# A minibinder on the terminal segments of MglB

The target is the MglB protein from Dictyoglomus: MDEREQLLSLIISLEDQEEIERYLGQFLNESKAKAALLVDKSGTVIGGKGTASQFDFVTISALAAGAFSATQELAKLLGEEEFSLIFHQGKRNHLHISHIEKQVLLLVIFDDSTTLGMVRLFAQKACQNLAEIIKKIREKQKELPQVEIQFGDVEDFFKK

The starting design is an 85-residue helical minibinder: SDKAVAYLMLQNIQEFVQEIKENPDPEKEDEKYKKFLKVMALDAQKLSPDKQKKVEKIVEKVDQGEDPKDVLREVYEFLKKVYLN

Predicted structure:
Amino acid sequence: MDEREQLLSLIISLEDQEEIERYLGQFLNESKAKAALLVDKSGTVIGGKGTASQFDFVTISALAAGAFSATQELAKLLGEEEFSLIFHQGKRNHLHISHIEKQVLLLVIFDDSTTLGMVRLFAQKACQNLAEIIKKIREKQKELPQVEIQFGDVEDFFKK
Amino acid sequence: SDKAVAYLMLQNIQEFVQEIKENPDPEKEDEKYKKFLKVMALDAQKLSPDKQKKVEKIVEKVDQGEDPKDVLREVYEFLKKVYLN
């Protein structure tokens, strides 16, 4: 499946979003990270949880996706398929990036109240669970294009 | 394409509408609509920038006090236009 199809087919239902948030919440509780974002490689936010008021998650996600793309190209120039760890350490805030299911990233923002080791450990678990959800969404969406939209039924609902 | 994205978002609206019809819960319906509208805004990121902004502006009307059901109807009507044109 090519990258364009993966990006276009990842449209999220309410049920999907609630499931993603549960796993992100579990991750935050276990790792003690400040925030976790699920982002496709185009920079589109798929879901997120954590301290929202401090950070511009939309801009962070777009920039992180671009940085990940450039980092993958650098890895290829060094003879690597990818780097096993992508981690940006600041004075107060740190960023860890995990690769999920081809075209999706897990971005983790944390500070010194936890450690990179703890973040990596629980991010690995979260990525496994999130990959299963992403696969389920994609499989469901391959079936949906064959279903006709019942405009009349939807419009009747809104009239009453 | 915008048509393909609109199609999938309309399918999600149809599923949501069916869920509300089959499982009415008057005390929680506004909360369900508000949550679903946030998902619509997230999915709208897959639309072209002008269409994404239109959906986001419609969804923001909930924060301005408009009835979430009426706001969802407006999102539906916009997406139907995108899909059929």

The site has two parts. Near the target's N-terminus, the loop from S9 to S13 and neighbouring L14 meet binder helices 1 and 2. Toward its C-terminus, L144, V147 and I149 lie along helix 1, while F151, V154, F157 and F158 meet helices 1 and 4.

All structures and binding outcomes here come from computation, not from measurement. Each variant is built on and compared with the best design so far, called the reference. Mutations are always in the binder, and target residues are identified as such.

## Helix 1 and its neighbours on helix 2

The first variant combines Q14H and Y33S. Q14 lies against target Q150 and V154 and hydrogen-bonds to the Q150 backbone, while Y33 only grazes target F157. The predicted effect on binding is neutral, so the starting design stays the reference. H14 keeps both neighbours without the hydrogen bond, S33 makes no lasting contact, and binder K21 picks up a bond to the target D153 backbone. The small losses and gains may cancel.

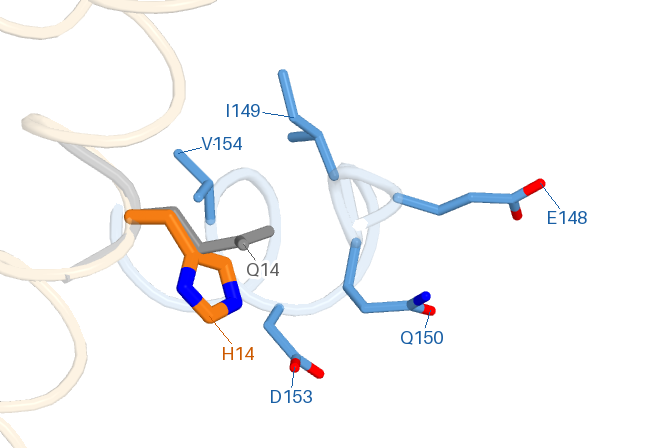
Q14H beside target I149, Q150 and V154, with the old side chain gray, the new one orange and target residues blue. In every panel, a dashed line is a polar contact in that particular model; the text counts only contacts that most of the models share.

Next come L8T and V39F. L8 sits among target I11, Q141 and L144, and V39 against target I12, L14 and Q17. The pair makes for a far worse predicted binder and is dropped. The complex cannot be modelled reliably, so there are no new contacts to read. Threonine may underfill one hydrophobic site, or phenylalanine may overfill the other.

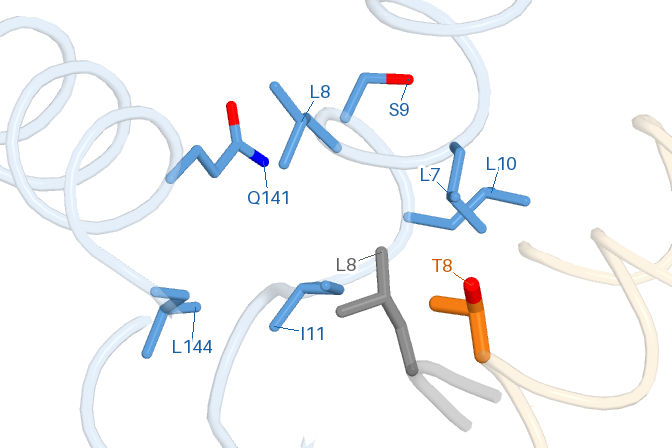
L8T with target I11, Q141 and L144.

Q11H comes with Y33I. Q11 touches target V147 and I149 and bonds to the V147 backbone; Y33 is at the fringe of target F157. Predicted recognition of the target improves, and this variant becomes the reference. H11 rests against target L144 and I149, without the hydrogen bond for now, and I33 stays marginal. The bond from binder K21 to target D153 appears again. The ring may fit the hydrophobic stretch better than glutamine, though neither mutation is tested alone.

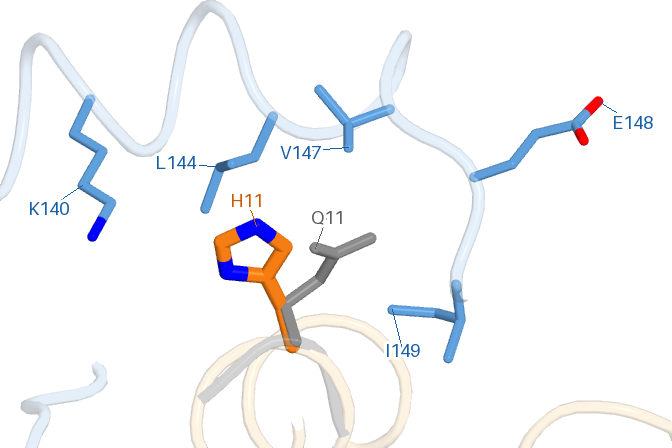
Q11H with target L144, V147 and I149.

H11R and Q14N alter that histidine and the glutamine bonded to the target Q150 backbone. The effect is a reduction in predicted binding, and the reference stands. R11 leaves target L144 and I149 for V147 and K140, bonding to the K140 backbone. N14 still touches target V154 but loses its bond, perhaps because it is shorter. A new hydrogen bond does not appear to repay these losses.

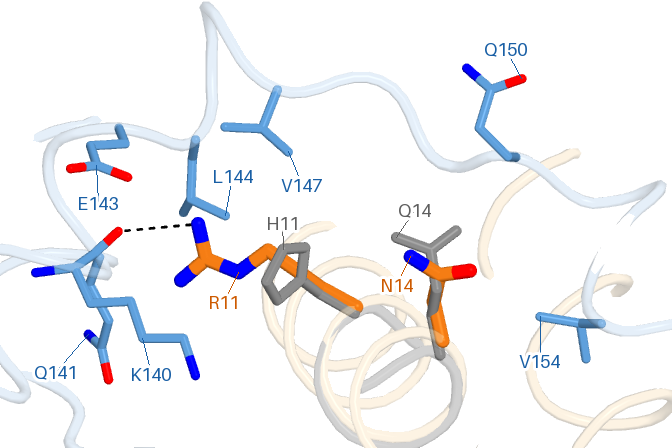
H11R and Q14N with target K140, L144, V147, Q150 and V154.

The next pair is Y7V and D43N. Y7 covers target L144, P145, V147 and I149, bonding to the L144 and V147 backbones. D43 touches target I11 and I12 and bonds to the I12 backbone. Against the target, this makes for a better predicted binder, and both mutations are carried forward. V7 merely brushes target I149, but H11 takes over the tyrosine's backbone bonds and binder L8 reaches target P145. N43 keeps the bond to target I12. Removing the tyrosine may let the C-terminal loop settle against H11, and a neutral amide may suit the greasy N-terminal loop better than a carboxylate.

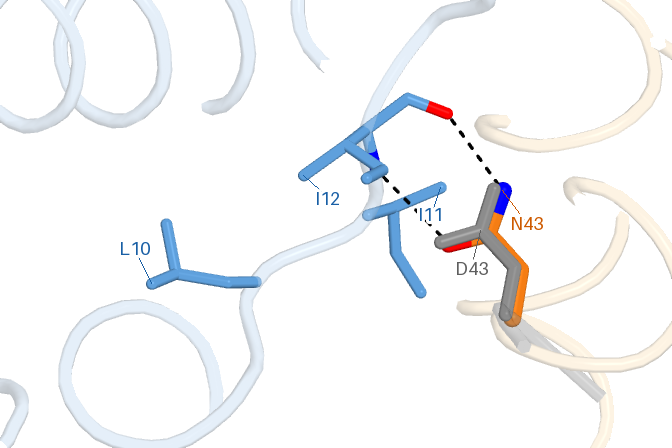
D43N beside target L10, I11 and I12.

L10H and K35R follow. Binder L10 lies against target I149, and K35 has only slight contact with target L14 and E18. Predicted recognition is poorer than in the reference, so neither is kept. R35 forms a salt bridge with target E18, and H10 touches target I149 and F151. However, H11 loses its bond to target V147 and its contact with I149. A polar ring at position 10 may disturb the loop more than a peripheral salt bridge can offset.

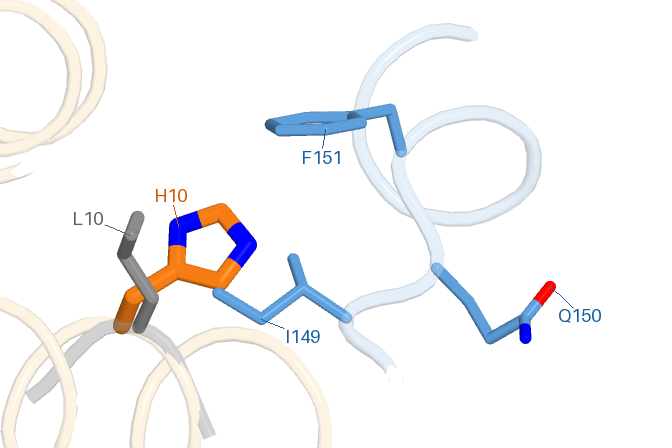
L10H with target I149, Q150 and F151.

## Along the length of helix 1

A4M is paired with V17I. A4 has no persistent contact, while V17 sits against target V154 and F157. The predicted effect on binding is neutral, leaving the reference unchanged. M4 reaches target M1 and P145, and I17 extends to target F158. The added contacts bring no clear benefit, perhaps because they only enlarge the edges of the interface.

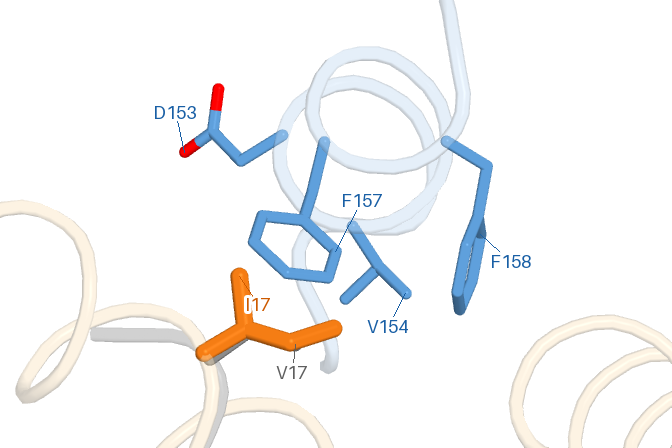
V17I with target V154, F157 and F158.

V17I is then combined with V7F, replacing the valine that skims target I149. This makes for an essentially unchanged predicted binder and is set aside. I17 again reaches target F158, and F7 spreads across target M1, L144, P145 and I149. Meanwhile H11 loses its bond to target L144 and binder L8 lets go of P145, so the ring seems to compete with its neighbours for the same surface.

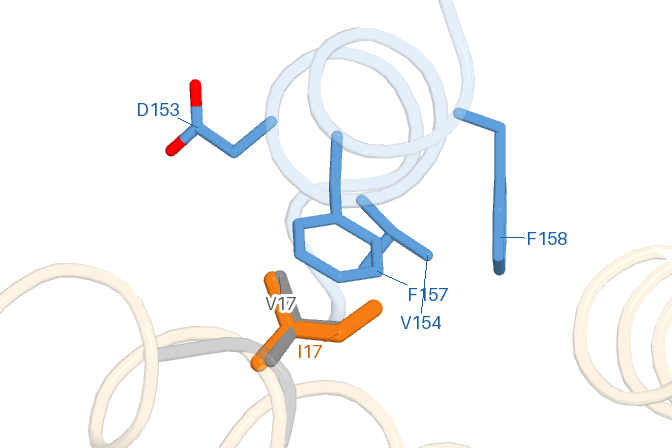
V17I, from the variant that also carries V7F, with target V154, F157 and F158.

H11M and L42M come next. H11 bonds to the backbones of target L144 and V147 and also touches I149; L42 contacts target I12 and I46. Modelled recognition is poorer, and the reference holds. Both methionines retain the old neighbours, but M11 makes neither hydrogen bond, and binder V39 loses target I12. The likely lesson is that hydrophobic contact alone cannot replace histidine, although L42M may contribute.

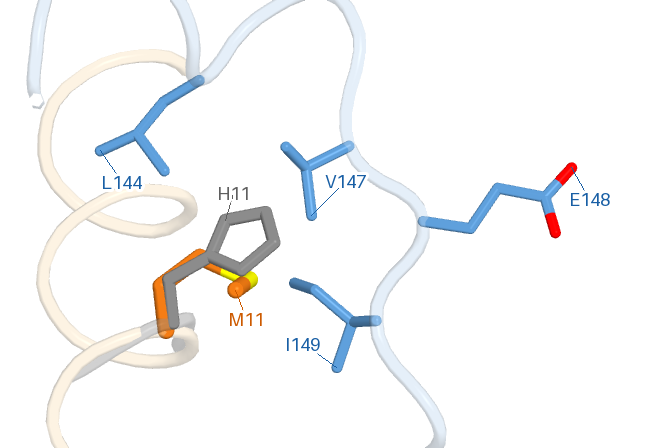
H11M with target L144, V147 and I149.

## Contacts with the terminal phenylalanines and the N-terminal loop

E29D and L72F change a glutamate just within reach of target F157 and a helix 4 leucine lying against target F158. Their effect on computed binding is neutral, and they are not retained. D29 has no stable contact, while F72 touches both phenylalanines. Leucine apparently supplies enough hydrophobic surface already.

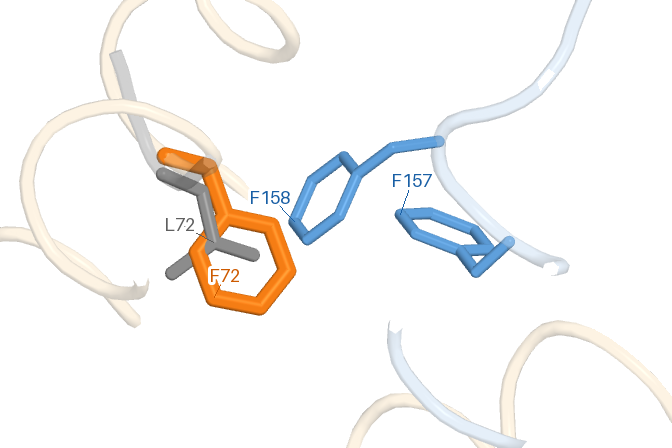
L72F with target F157 and F158.

In the variant with V5I and N12P, the old valine grazes target I11, and the asparagine touches target S13 and bonds to the I12 backbone. The result is a predicted binder on a par with the reference, which stays. I5 remains marginal, and P12 keeps target S13 but loses the bond. Binder M9 gains target I11, and L42 trades target I12 and I46 for V45. Proline usually strains a helix, and these contacts do not clearly explain its tolerance here.

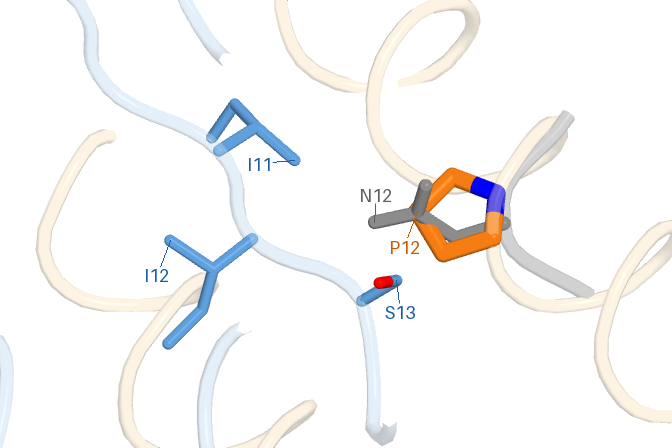
N12P with target I11, I12 and S13.

K46Y is tried with R73M. K46 touches target S9 and I11 and forms a salt bridge with target D40; R73 lies against target F158. Predicted recognition improves, and the variant is the new reference. Y46 lies across target S9, L10, I11, D40 and T44, hydrogen-bonding to D40 and the L10 backbone. M73 keeps target F158. Tyrosine, offering both a broad ring and a hydroxyl, is the more evident explanation, but an uncharged neighbour for the phenylalanine could also help.

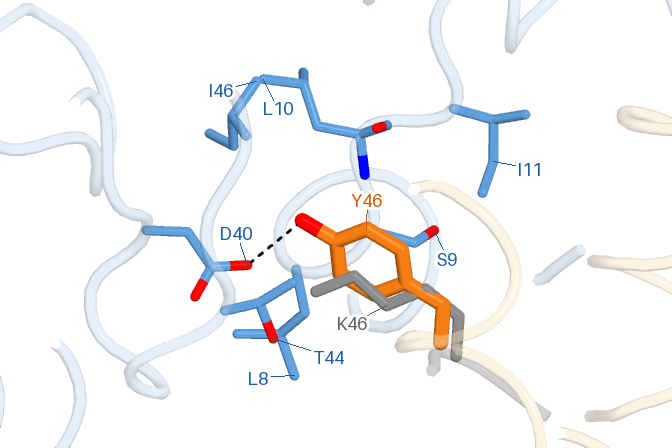
K46Y with target S9, L10, I11, D40 and T44.

## The rim of the interface

A4M returns alongside V7L. A4 now touches target M1, and V7 is still at the edge of target I149. The predicted effect, judged against the reference, is neutral, so both are left behind. M4 and L7 reach target P145, and L7 also meets I149, but binder L8 gives up target M1 and P145. Once more, bulk here seems to redistribute contact without adding much.

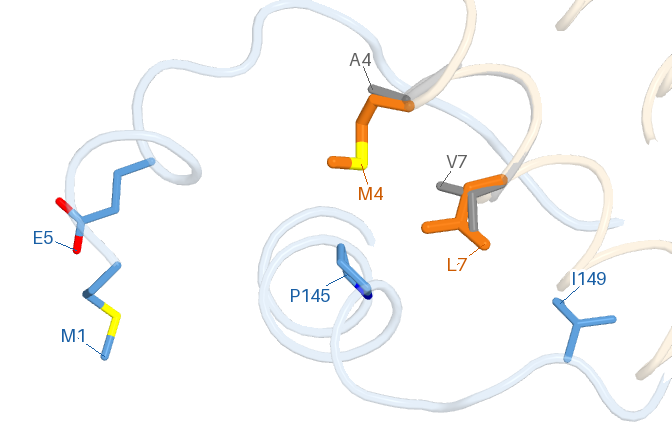
A4M and V7L with target M1, E5, P145 and I149.

K57E and E77L follow. K57, on helix 3, makes no regular contact with the target, while E77 sits near the similarly charged target E155. This makes for an unchanged predicted binder, and the reference is retained. Neither new side chain engages the target. Any repulsion between the glutamates is probably minor.

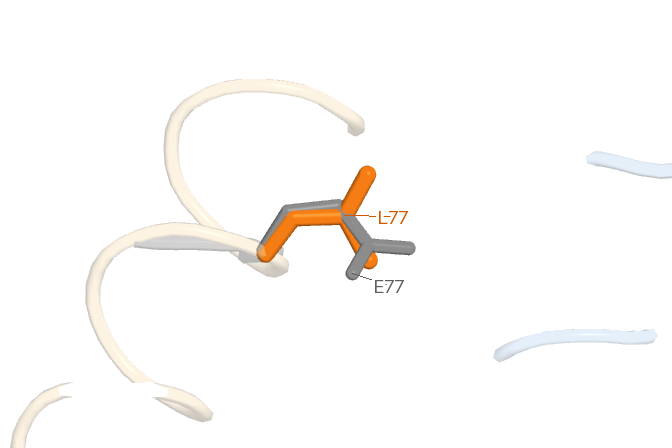
E77L, with no target residue close enough to be drawn.

## Backbone contacts and aromatic side chains

N12L and Y46K replace the asparagine bonded to the target I12 backbone and the tyrosine spanning the target's N-terminal loop and D40. Predicted recognition is poorer than in the reference, and the variant is discarded. L12 touches target I11 and S13 without a hydrogen bond. K46 restores the salt bridge to target D40 but loses S9 and L10. Since P12 gave up the same bond without a net cost, losing the tyrosine is the likelier cause, though leucine may have drawbacks of its own.

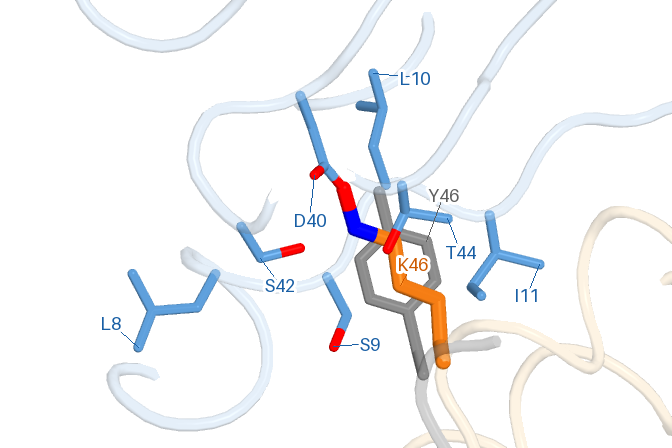
Y46K with target S9, L10, I11, D40 and T44.

H11F and N12M change adjacent residues that bond to the target backbone, H11 at L144 and V147, and N12 at I12. The effect is a large reduction in predicted binding, so the reference stands. F11 touches target V147 and I149 but loses L144, and M12 lies along target I11, I12 and S13. Neither makes a hydrogen bond, and the start of helix 1 loses target M1 and E5. Giving up polar anchors on both target segments at once may explain the size of the drop.

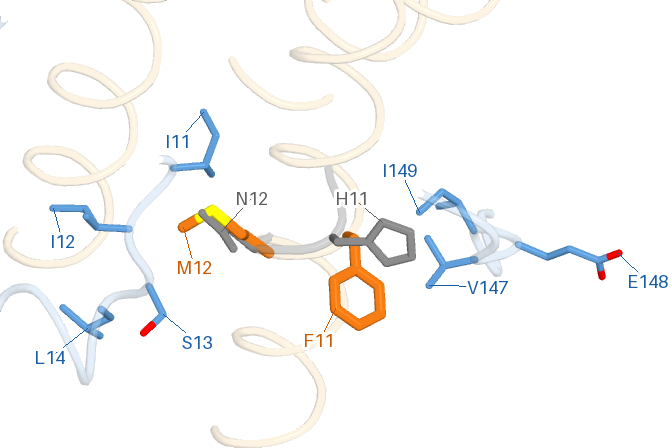
H11F and N12M with target I11, I12, S13, V147 and I149.

H11I is paired with Y83I, changing the same histidine and a tyrosine that rests on target F151. Together they make for a worse predicted binder and are not kept. Isoleucine at position 11 retains target L144, V147 and I149 without the backbone bonds, while I83 hardly reaches F151. The result echoes H11M, although the lost aromatic contact could also matter.

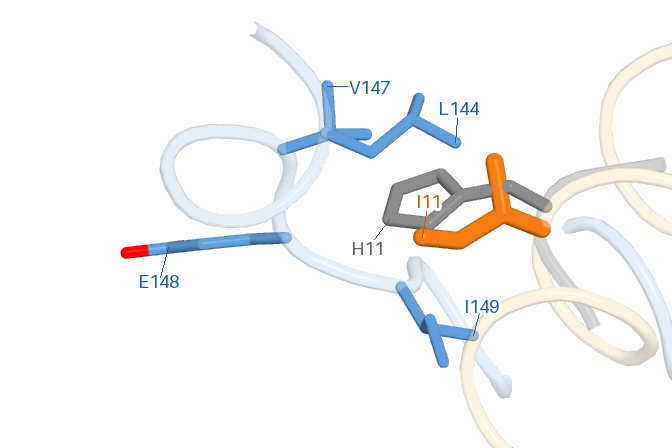
H11I with target L144, V147 and I149.

F36W comes with Y76L. F36 touches target L14, while Y76 contacts target F151, V154, E155 and F158 and hydrogen-bonds to E155. Modelled recognition is poorer, and the reference is unchanged. L76 keeps only target V154 and F158. W36 still meets target L14, but binder F16 no longer does. Leucine probably lacks the reach and hydroxyl this site uses, and tryptophan may crowd out its neighbour.

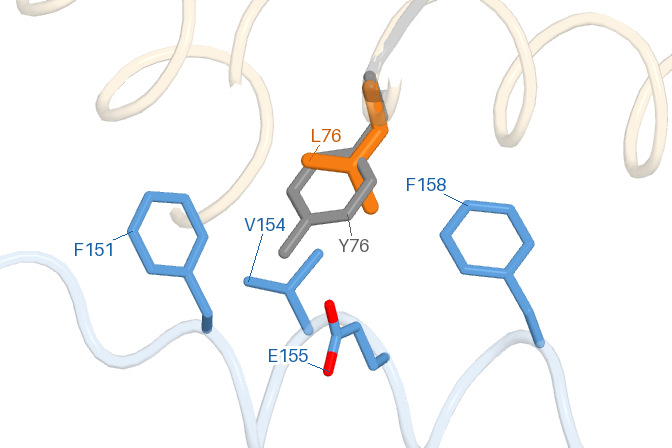
Y76L with target F151, V154, E155 and F158.

## What the target asks of a binder

The best design carries Y7V, Q11H, Y33I, D43N, K46Y and R73M, and is predicted to bind far better than the start, with a confidently modelled interface.

Its sequence is: SDKAVAVLMLHNIQEFVQEIKENPDPEKEDEKIKKFLKVMALNAQYLSPDKQKKVEKIVEKVDQGEDPKDVLMEVYEFLKKVYLN

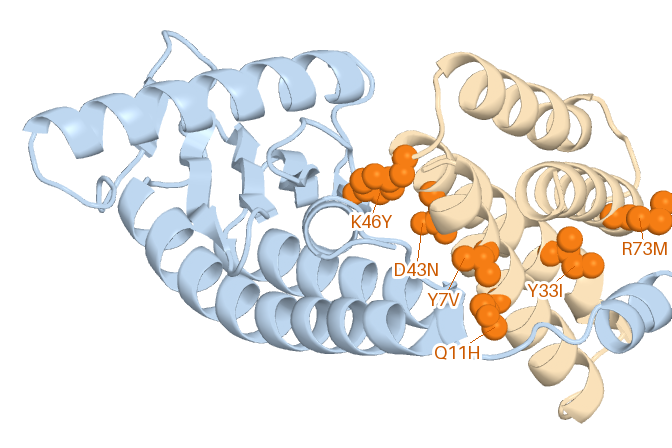
The final complex, with the target pale blue, the binder pale orange and side chains that differ from the start as orange spheres.

The predictions favor side chains that combine hydrophobic contact with hydrogen bonding, often to the target's backbone. Because mutations came in pairs, individual preferences remain inferences.

Along the target's C-terminal loop, the favored arrangement is histidine at binder position 11, bonding to the L144 and V147 backbones, with leucines at 8 and 10. Valine suffices at position 7. At the N-terminal loop, the predictions favor a compact hydrophobic residue at 39, a neutral asparagine at 43 bonded to the target I12 backbone, and tyrosine at 46, bridging that loop to target D40. Binder F16 and F36 cover target L14.

Target F151, V154, F157 and F158 are best served in these models by a hydrophobic face that includes binder V17, I20, L72 and M73, together with Y76 and Y83. Y76 also bonds to target E155.

The predictions argue against replacing H11 with arginine or a purely hydrophobic residue, particularly when N12 changes too. They also argue against shrinking L8 while enlarging V39, and against trading the interface tyrosines for lysine or aliphatic residues. Extra bulk at positions 4, 7, 17 and 72 and charge changes at the rim bring no clear predicted gain.